Substitutions in an antibody Fv against an integron gene cassette protein

The target is an integron gene cassette protein from Pirellulaceae, or possibly one domain of it. Every structure and every effect on binding described here comes from computation, not from experiment.

Target sequence: MAETTTYFAAHSAASFDDVCTALRLRYGLPEFVVDWHDSWQYGSASTDDLWLNVTRAENNSAIETWMDQCPAGVNWQIIARFETEPADLVALLAVSLGSEPQRFQTNTG

Starting design: VH: QVQLQESGPGLVKPSETLSLTCSVSGGSVSGAAWTWIRQPPGKGLEWVGYIEGDGSTNYNPSLKSRITISVAPSKNHFSLELTSMTAADTAVYYCARIANLGEISFDYWGQGTLVTVSS VL: DIVMTQSPVSLPVTPGEPASISCNSSQSLQNSLYIYNLDWYLQKPGQSPKLMIYLADIRFFGVPDRFSGSGSGTDFTLKISRVEAEDVGVYYCMQSLQDPFTFGPGTRVDIK

Predicted complex (target, then binder):
Amino acid sequence: MAETTTYFAAHSAASFDDVCTALRLRYGLPEFVVDWHDSWQYGSASTDDLWLNVTRAENNSAIETWMDQCPAGVNWQIIARFETEPADLVALLAVSLGSEPQRFQTNTG
Amino acid sequence: QVQLQESGPGLVKPSETLSLTCSVSGGSVSGAAWTWIRQPPGKGLEWVGYIEGDGSTNYNPSLKSRITISVAPSKNHFSLELTSMTAADTAVYYCARIANLGEISFDYWGQGTLVTVSS
Amino acid sequence: DIVMTQSPVSLPVTPGEPASISCNSSQSLQNSLYIYNLDWYLQKPGQSPKLMIYLADIRFFGVPDRFSGSGSGTDFTLKISRVEAEDVGVYYCMQSLQDPFTFGPGTRVDIK
Repeated sequence: MAETTTYFAAHSAASFDDVCTALRLRYGLPEFVVDWHDSWQYGSASTDDLWLNVTRAENNSAIETWMDQCPAGVNWQIIARFETEPADLVALLAVSLGSEPQRFQTNTG
Repeated sequence: QVQLQESGPGLVKPSETLSLTCSVSGGSVSGAAWTWIRQPPGKGLEWVGYIEGDGSTNYNPSLKSRITISVAPSKNHFSLELTSMTAADTAVYYCARIANLGEISFDYWGQGTLVTVSS
Repeated sequence: DIVMTQSPVSLPVTPGEPASISCNSSQSLQNSLYIYNLDWYLQKPGQSPKLMIYLADIRFFGVPDRFSGSGSGTDFTLKISRVEAEDVGVYYCMQSLQDPFTFGPGTRVDIK
């Protein structure tokens, strides 16, 4: 049974806490463990079925500078790991961010 | 941006106590967990121990009787004391921050300080 | 103690070519169903180590996507799809499943 890891990017002024709360409530996750690394605020949370990492950069292009496949002009990265992608994940991210997330990398193992 | 800097003596006599301090800037020592790692010259890495924000410590059992790790919140430092030094303790000593990534990982490292045990 | 081993000890590479480094643990590093407590660190010449990969296959912030991690249980791999000059150094795996946390002995990657 293969697990999948998918990377999403977006440009958004949305609240970090609001995005994390929407994901937590929809998927029954525990409270996100939140921290900072340099100019990046991030949070992670998991259940048996889903692992999420949500990252927001303080500036518009910080995330794209180190990832060849990352779209230009993004300040959000969301990593999701699952066996089956939740059917509403992209829609929930779009609503929470107020912009369409771009899937830019997917790995199946 | 968090930065860490080790300080302390570069030379320690056998049987004496090593005292190292890690200065933290760009963040609060009270807001995270902190670790010491060492590397003998030309060799691999060895975890020494860590301290959590609540003062709880975990030490490498091979060194446990000789280690004390502590924090000084008023100075934004944490420190390592290692007693009864021998030549086997000669190493570059690194301080590092423990990241909250769902596991223990070390995301900020100091530049390291060489400690030589010599008579 | 969980013993970590790595192969090869030394890996000379041609720029632009792929590289692959193996790490093995003496017991499973599985913490939960899809979580393995395995990190990869790179120590460039004259520098302190830097976190590259955590949870076996997740790239740390700022790590280029030419780096990828894989593996489960006791067998883990770090791959570099196209080696660049800045990738030279010693790569260490580390387990954080149980005390004491232990590193592999390192794999030295050099440009040949």

Binder residues carry H: for the heavy chain or L: for the light chain, and target residues have no prefix. Numbering runs sequentially along each chain and follows no antibody scheme.

In the starting model, the heavy chain lies along target residues V33 to D38. H:R97 forms a salt bridge with D35, H:N100 hydrogen bonds to the same residue, and H:D107 and H:Y108 meet H37. From CDR-L2, L:F60 and L:F61 also contact H37, with L:F61 extending to Y42, T55 and W66. L:Y54, L:L55 and L:I58 gather around W51 on a target strand, while L:D57 pairs with R81. In CDR-L1, L:Y34 reaches E3, R81 and E83.

1. The first mutant changes I to G at position L:58, and the modelled interaction gets much weaker. The isoleucine rests against W51, I79 and R81, all on target strands. Glycine has no side chain to cover this patch and may also loosen CDR-L2, although the mutant cannot be placed reliably enough to check. The starting design is kept.

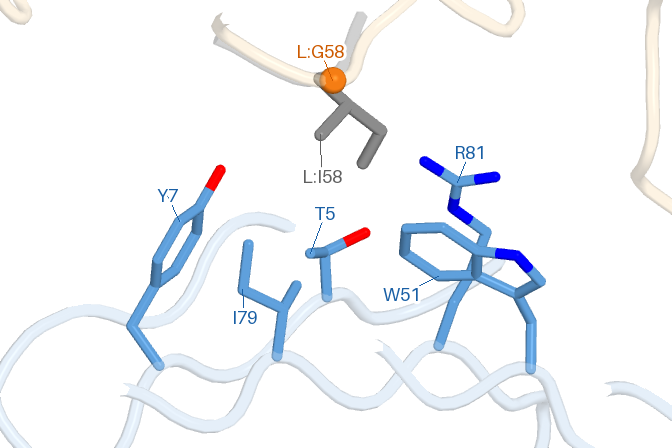
I to G at L:58 near W51, I79 and R81, with the old side chain in gray, the new residue in orange and target residues in blue. These views use one predicted model apiece and draw its polar contacts as dashes; the text counts only contacts that most of the models share.

2. With R to I at position H:97, the design is predicted to bind far worse. This CDR-H3 arginine pairs with D35 and hydrogen bonds to the backbone of W36. Isoleucine can do neither, which probably explains the loss, but there is no dependable model of the mutant complex. Arginine stays.

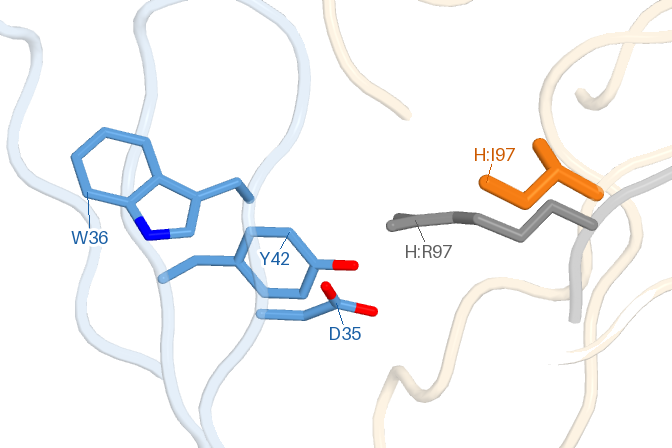
R to I at H:97, with target residues D35, W36 and Y42.

3. Changing L to K at position L:33 makes the modelled interaction stronger. The CDR-L1 leucine only grazes D48, whereas lysine lies against E83 and forms a salt bridge with it. A positive charge appears to suit this acidic region. Its neighbour L:Y34 also trades some contact with E83 for L50, W51 and the D48 backbone, which may contribute. This mutant becomes the best design so far.

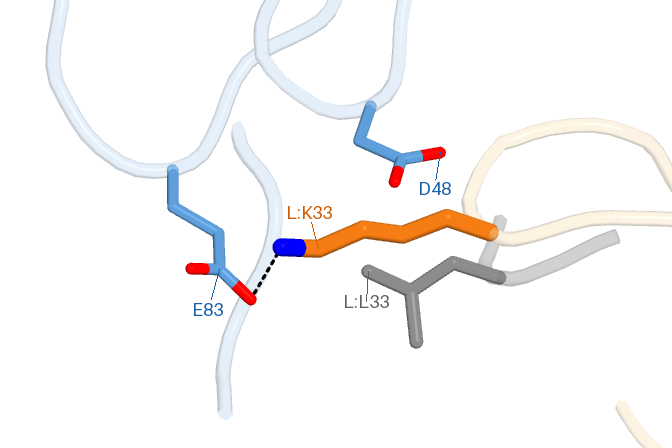
L to K at L:33, beside target residues D48 and E83.

4. The next mutant, F to L at position L:60, is predicted to bind worse. Phenylalanine sits against H37, while leucine makes only glancing contact with H37 and W66. A flat ring probably covers the histidine better than a branched side chain does. A new contact between L:I35 and W51 does not make up the difference, and the substitution is dropped.

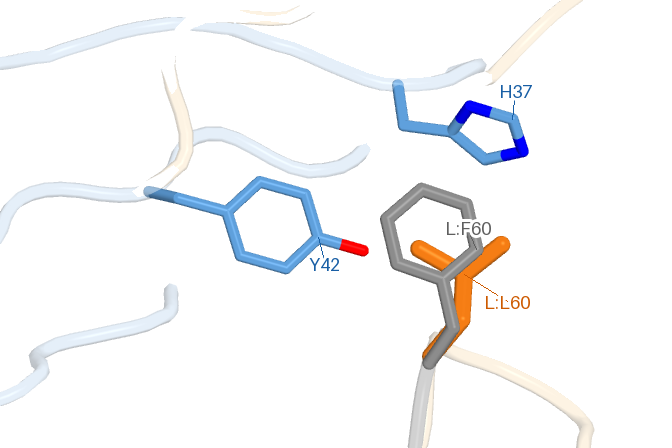
F to L at L:60, with target residues H37 and Y42.

5. Substituting Y to L at position H:108 greatly weakens the modelled interaction. At the end of CDR-H3, the tyrosine leans on H37 and hydrogen bonds to H37, D38 and the D38 backbone. Leucine offers neither a ring nor a hydroxyl. The mutant's placement is uncertain, so the two losses cannot be weighed separately. Tyrosine is retained.

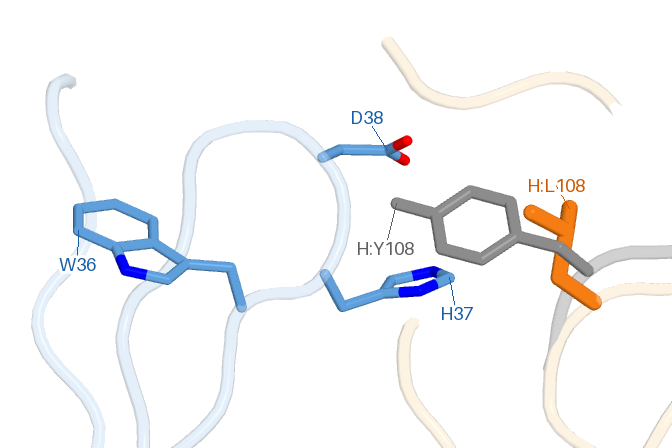
Y to L at H:108, alongside target residues W36, H37 and D38.

6. A mutant with F to P at position L:60 is predicted to bind much worse and is set aside. Proline removes the aromatic ring that meets H37 and also restricts the backbone. Distortion of CDR-L2 could explain why it costs more than leucine, though no trustworthy arrangement of the complex emerges to show this.

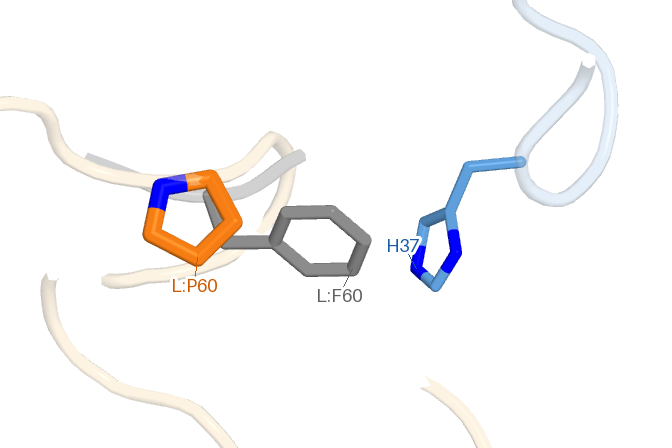
F to P at L:60, with target residue H37.

7. With F to H at position L:60, the modelled interaction gets weaker. The new histidine still lies against H37, so the contacts alone do not explain the result. Its smaller, more polar ring may be a poorer partner there. Phenylalanine remains.

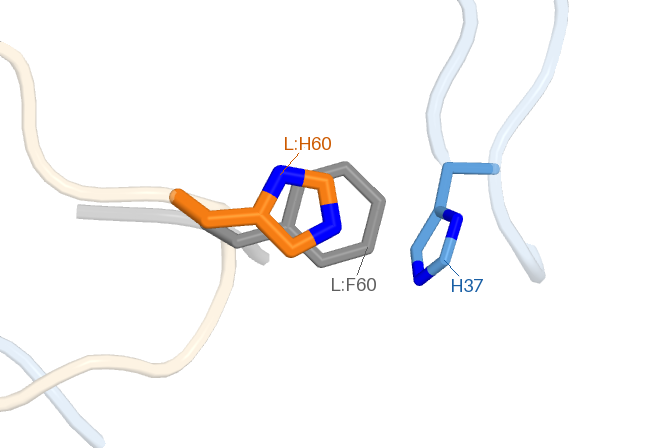
F to H at L:60, next to target residue H37.

8. Changing D to I at position L:57 leaves predicted binding about the same. The CDR-L2 aspartate forms a salt bridge with R81, and isoleucine rests against that arginine instead. Nonpolar contact may offset the lost charge pair, so a salt bridge in a model need not be essential. The substitution is not carried forward.

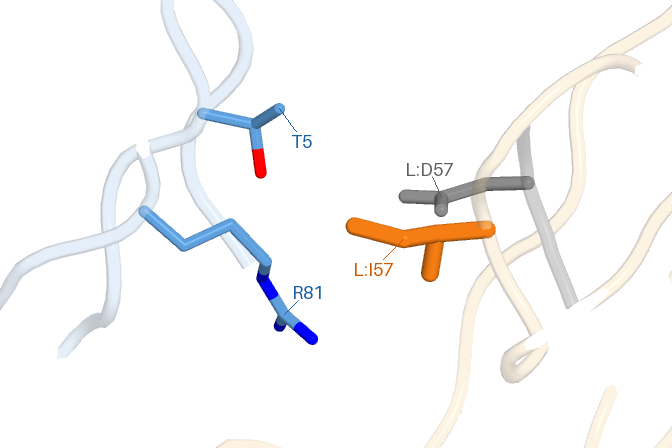
D to I at L:57, with target residues T5 and R81.

9. After I to A at position L:58, the design is predicted to bind worse. In the best design so far, isoleucine covers W51 and I79, while alanine merely brushes Y7, W51 and R81. Nearby contacts shift too, with L:Y34 leaving D48, L50 and W51 for E83. Together with the glycine mutant, this suggests that the site needs hydrophobic bulk. Isoleucine is kept.

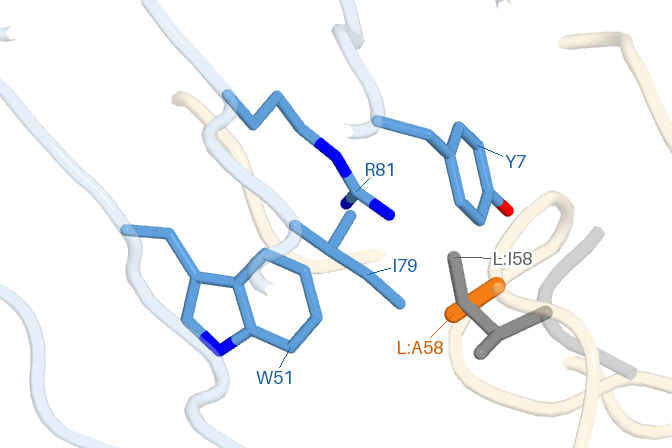
I to A at L:58, among target residues Y7, W51, I79 and R81.

10. The substitution F to Y at position L:60 makes the modelled interaction far weaker and is discarded. Tyrosine adds only a hydroxyl to the ring that contacts H37. That group might crowd the site or be buried without a partner, but the mutant has no reliable bound structure, so the cause stays open. Even a conservative change can be costly.

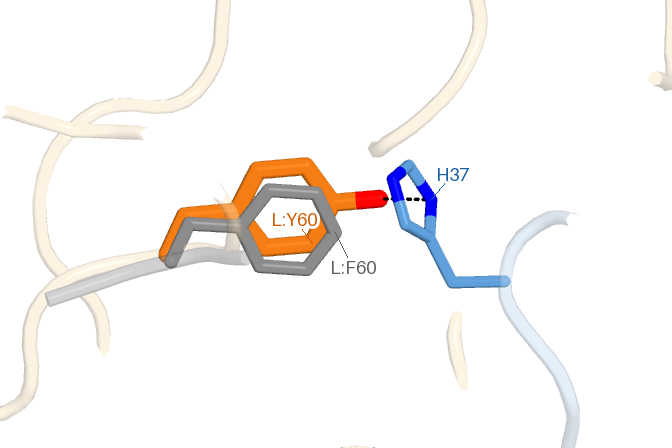
F to Y at L:60, shown with target residue H37.

11. With N to Y at position H:100, the modelled interaction is essentially unchanged. This CDR-H3 asparagine contacts V33 and D35, and its backbone hydrogen bonds to D35. Tyrosine keeps only the V33 contact, and L:Y34 loses its bond to the D48 backbone. The larger ring may compensate against V33, but with no gain, asparagine stays.

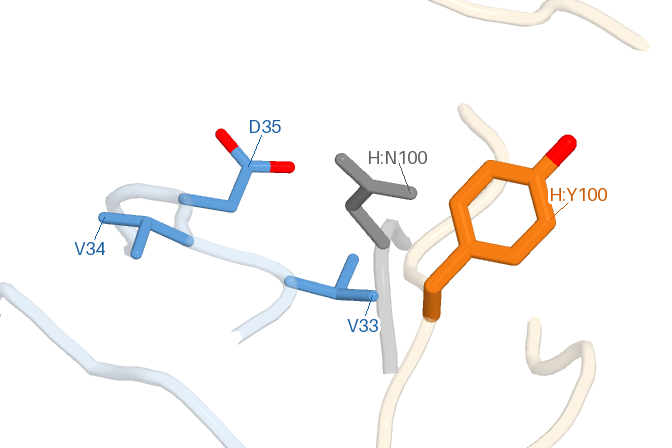
N to Y at H:100, near target residues V33, V34 and D35.

12. A mutant carrying R to Q at position L:59 is predicted to bind better. In the best design so far, this CDR-L2 arginine lies against M67, whereas glutamine only skims Y7. The contacts do not account for the gain. One possibility is that a long, charged side chain is costly to hold at the interface without a salt bridge. The substitution is carried forward with L:K33.

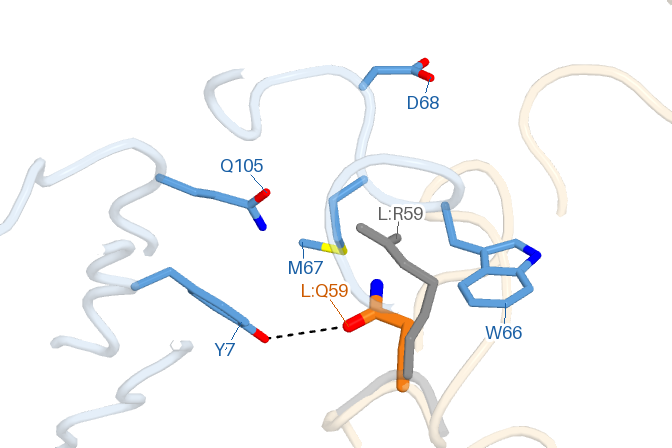
R to Q at L:59, with target residues Y7, W66, M67, D68 and Q105.

13. Changing Y to L at position L:34 strengthens the modelled interaction. Leucine keeps the tyrosine's contacts with E3, D48, D49, L50, R81 and F82, along with the hydrogen bond from its own backbone to R81. It gives up W51 and the bonds to the D48 and E83 backbones. Elsewhere, L:K33 gains a salt bridge with D49, L:Y36 reaches M1 and H:N100 gains a bond to D35, while H:D107 leaves H37 and L:Y54 loses a bond to N53. The smaller side chain may let CDR-L1 settle more comfortably against this acidic surface. This mutant is now the best design so far.

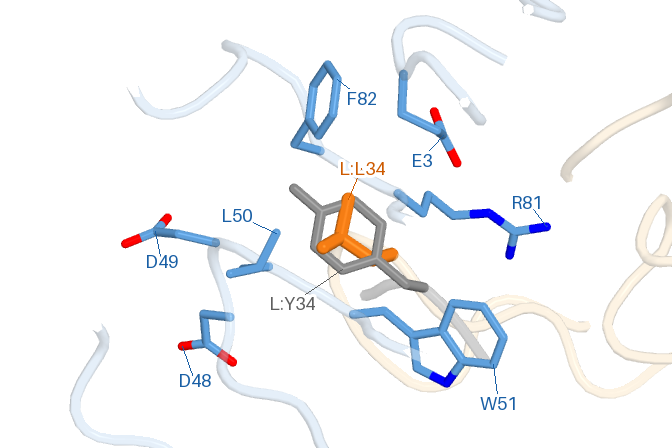
Y to L at L:34, among target residues E3, D48, D49, L50, W51, R81 and F82.

14. In this updated design, F to L at position L:60 is again predicted to bind worse. This time leucine does stay against H37, but H:Y108 loses its hydrogen bond to that histidine, and L:Y36 and L:S72 lose contact with M1. Phenylalanine may therefore help to position the wider interface, and it is retained.

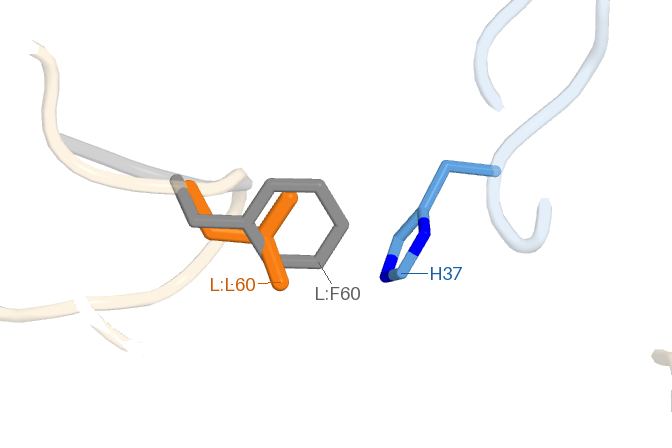
F to L at L:60, beside target residue H37.

15. Substituting I to N at position L:35 makes no appreciable difference to predicted binding. This CDR-L1 isoleucine contacts W51, while asparagine hydrogen bonds to R81. At the same time, the L:34 backbone loses its bond to R81, L:D57 loses one to T5, and L:Y36 leaves M1. Gains and losses seem to cancel, and isoleucine stays.

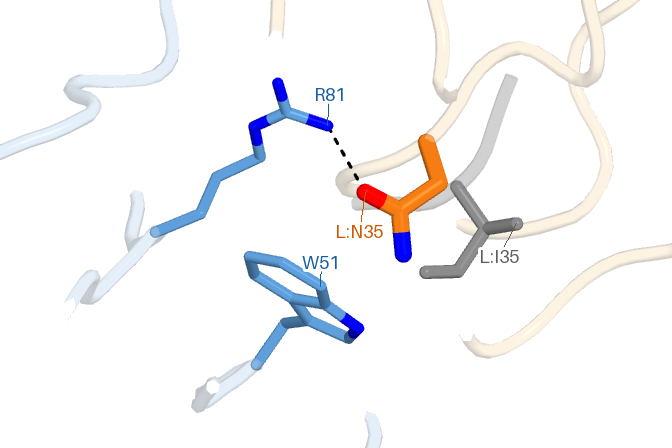
I to N at L:35, with target residues W51 and R81.

The best design overall combines L to K at position L:33, Y to L at position L:34 and R to Q at position L:59. It is predicted to bind far better than the starting design, and its interface is modelled with confidence.

Final design: VH: QVQLQESGPGLVKPSETLSLTCSVSGGSVSGAAWTWIRQPPGKGLEWVGYIEGDGSTNYNPSLKSRITISVAPSKNHFSLELTSMTAADTAVYYCARIANLGEISFDYWGQGTLVTVSS VL: DIVMTQSPVSLPVTPGEPASISCNSSQSLQNSKLIYNLDWYLQKPGQSPKLMIYLADIQFFGVPDRFSGSGSGTDFTLKISRVEAEDVGVYYCMQSLQDPFTFGPGTRVDIK

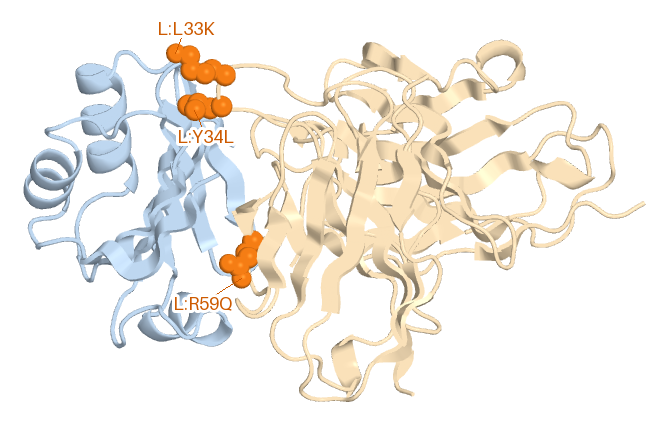
The whole final complex, with the target in pale blue, the binder in pale orange and the side chains that differ from the start as orange spheres.

Against the target stretch from D35 to D38, the predictions favor arginine at H:97 to pair with D35, tyrosine at H:108 to hydrogen bond with H37 and D38, and phenylalanine at L:60 against H37. Over W51 and I79, they favor a bulky hydrophobic side chain such as isoleucine at L:58. The acidic region around D49 and E83 suits lysine at L:33 with leucine beside it at L:34, and neutral glutamine is preferred to arginine at L:59.

Positions L:57, L:35 and H:100 each tolerate the one alternative tried, without predicted benefit. The changes to avoid are shrinking L:58, putting aliphatic residues at H:97 or H:108, and replacing L:F60 with leucine, proline, histidine or even tyrosine.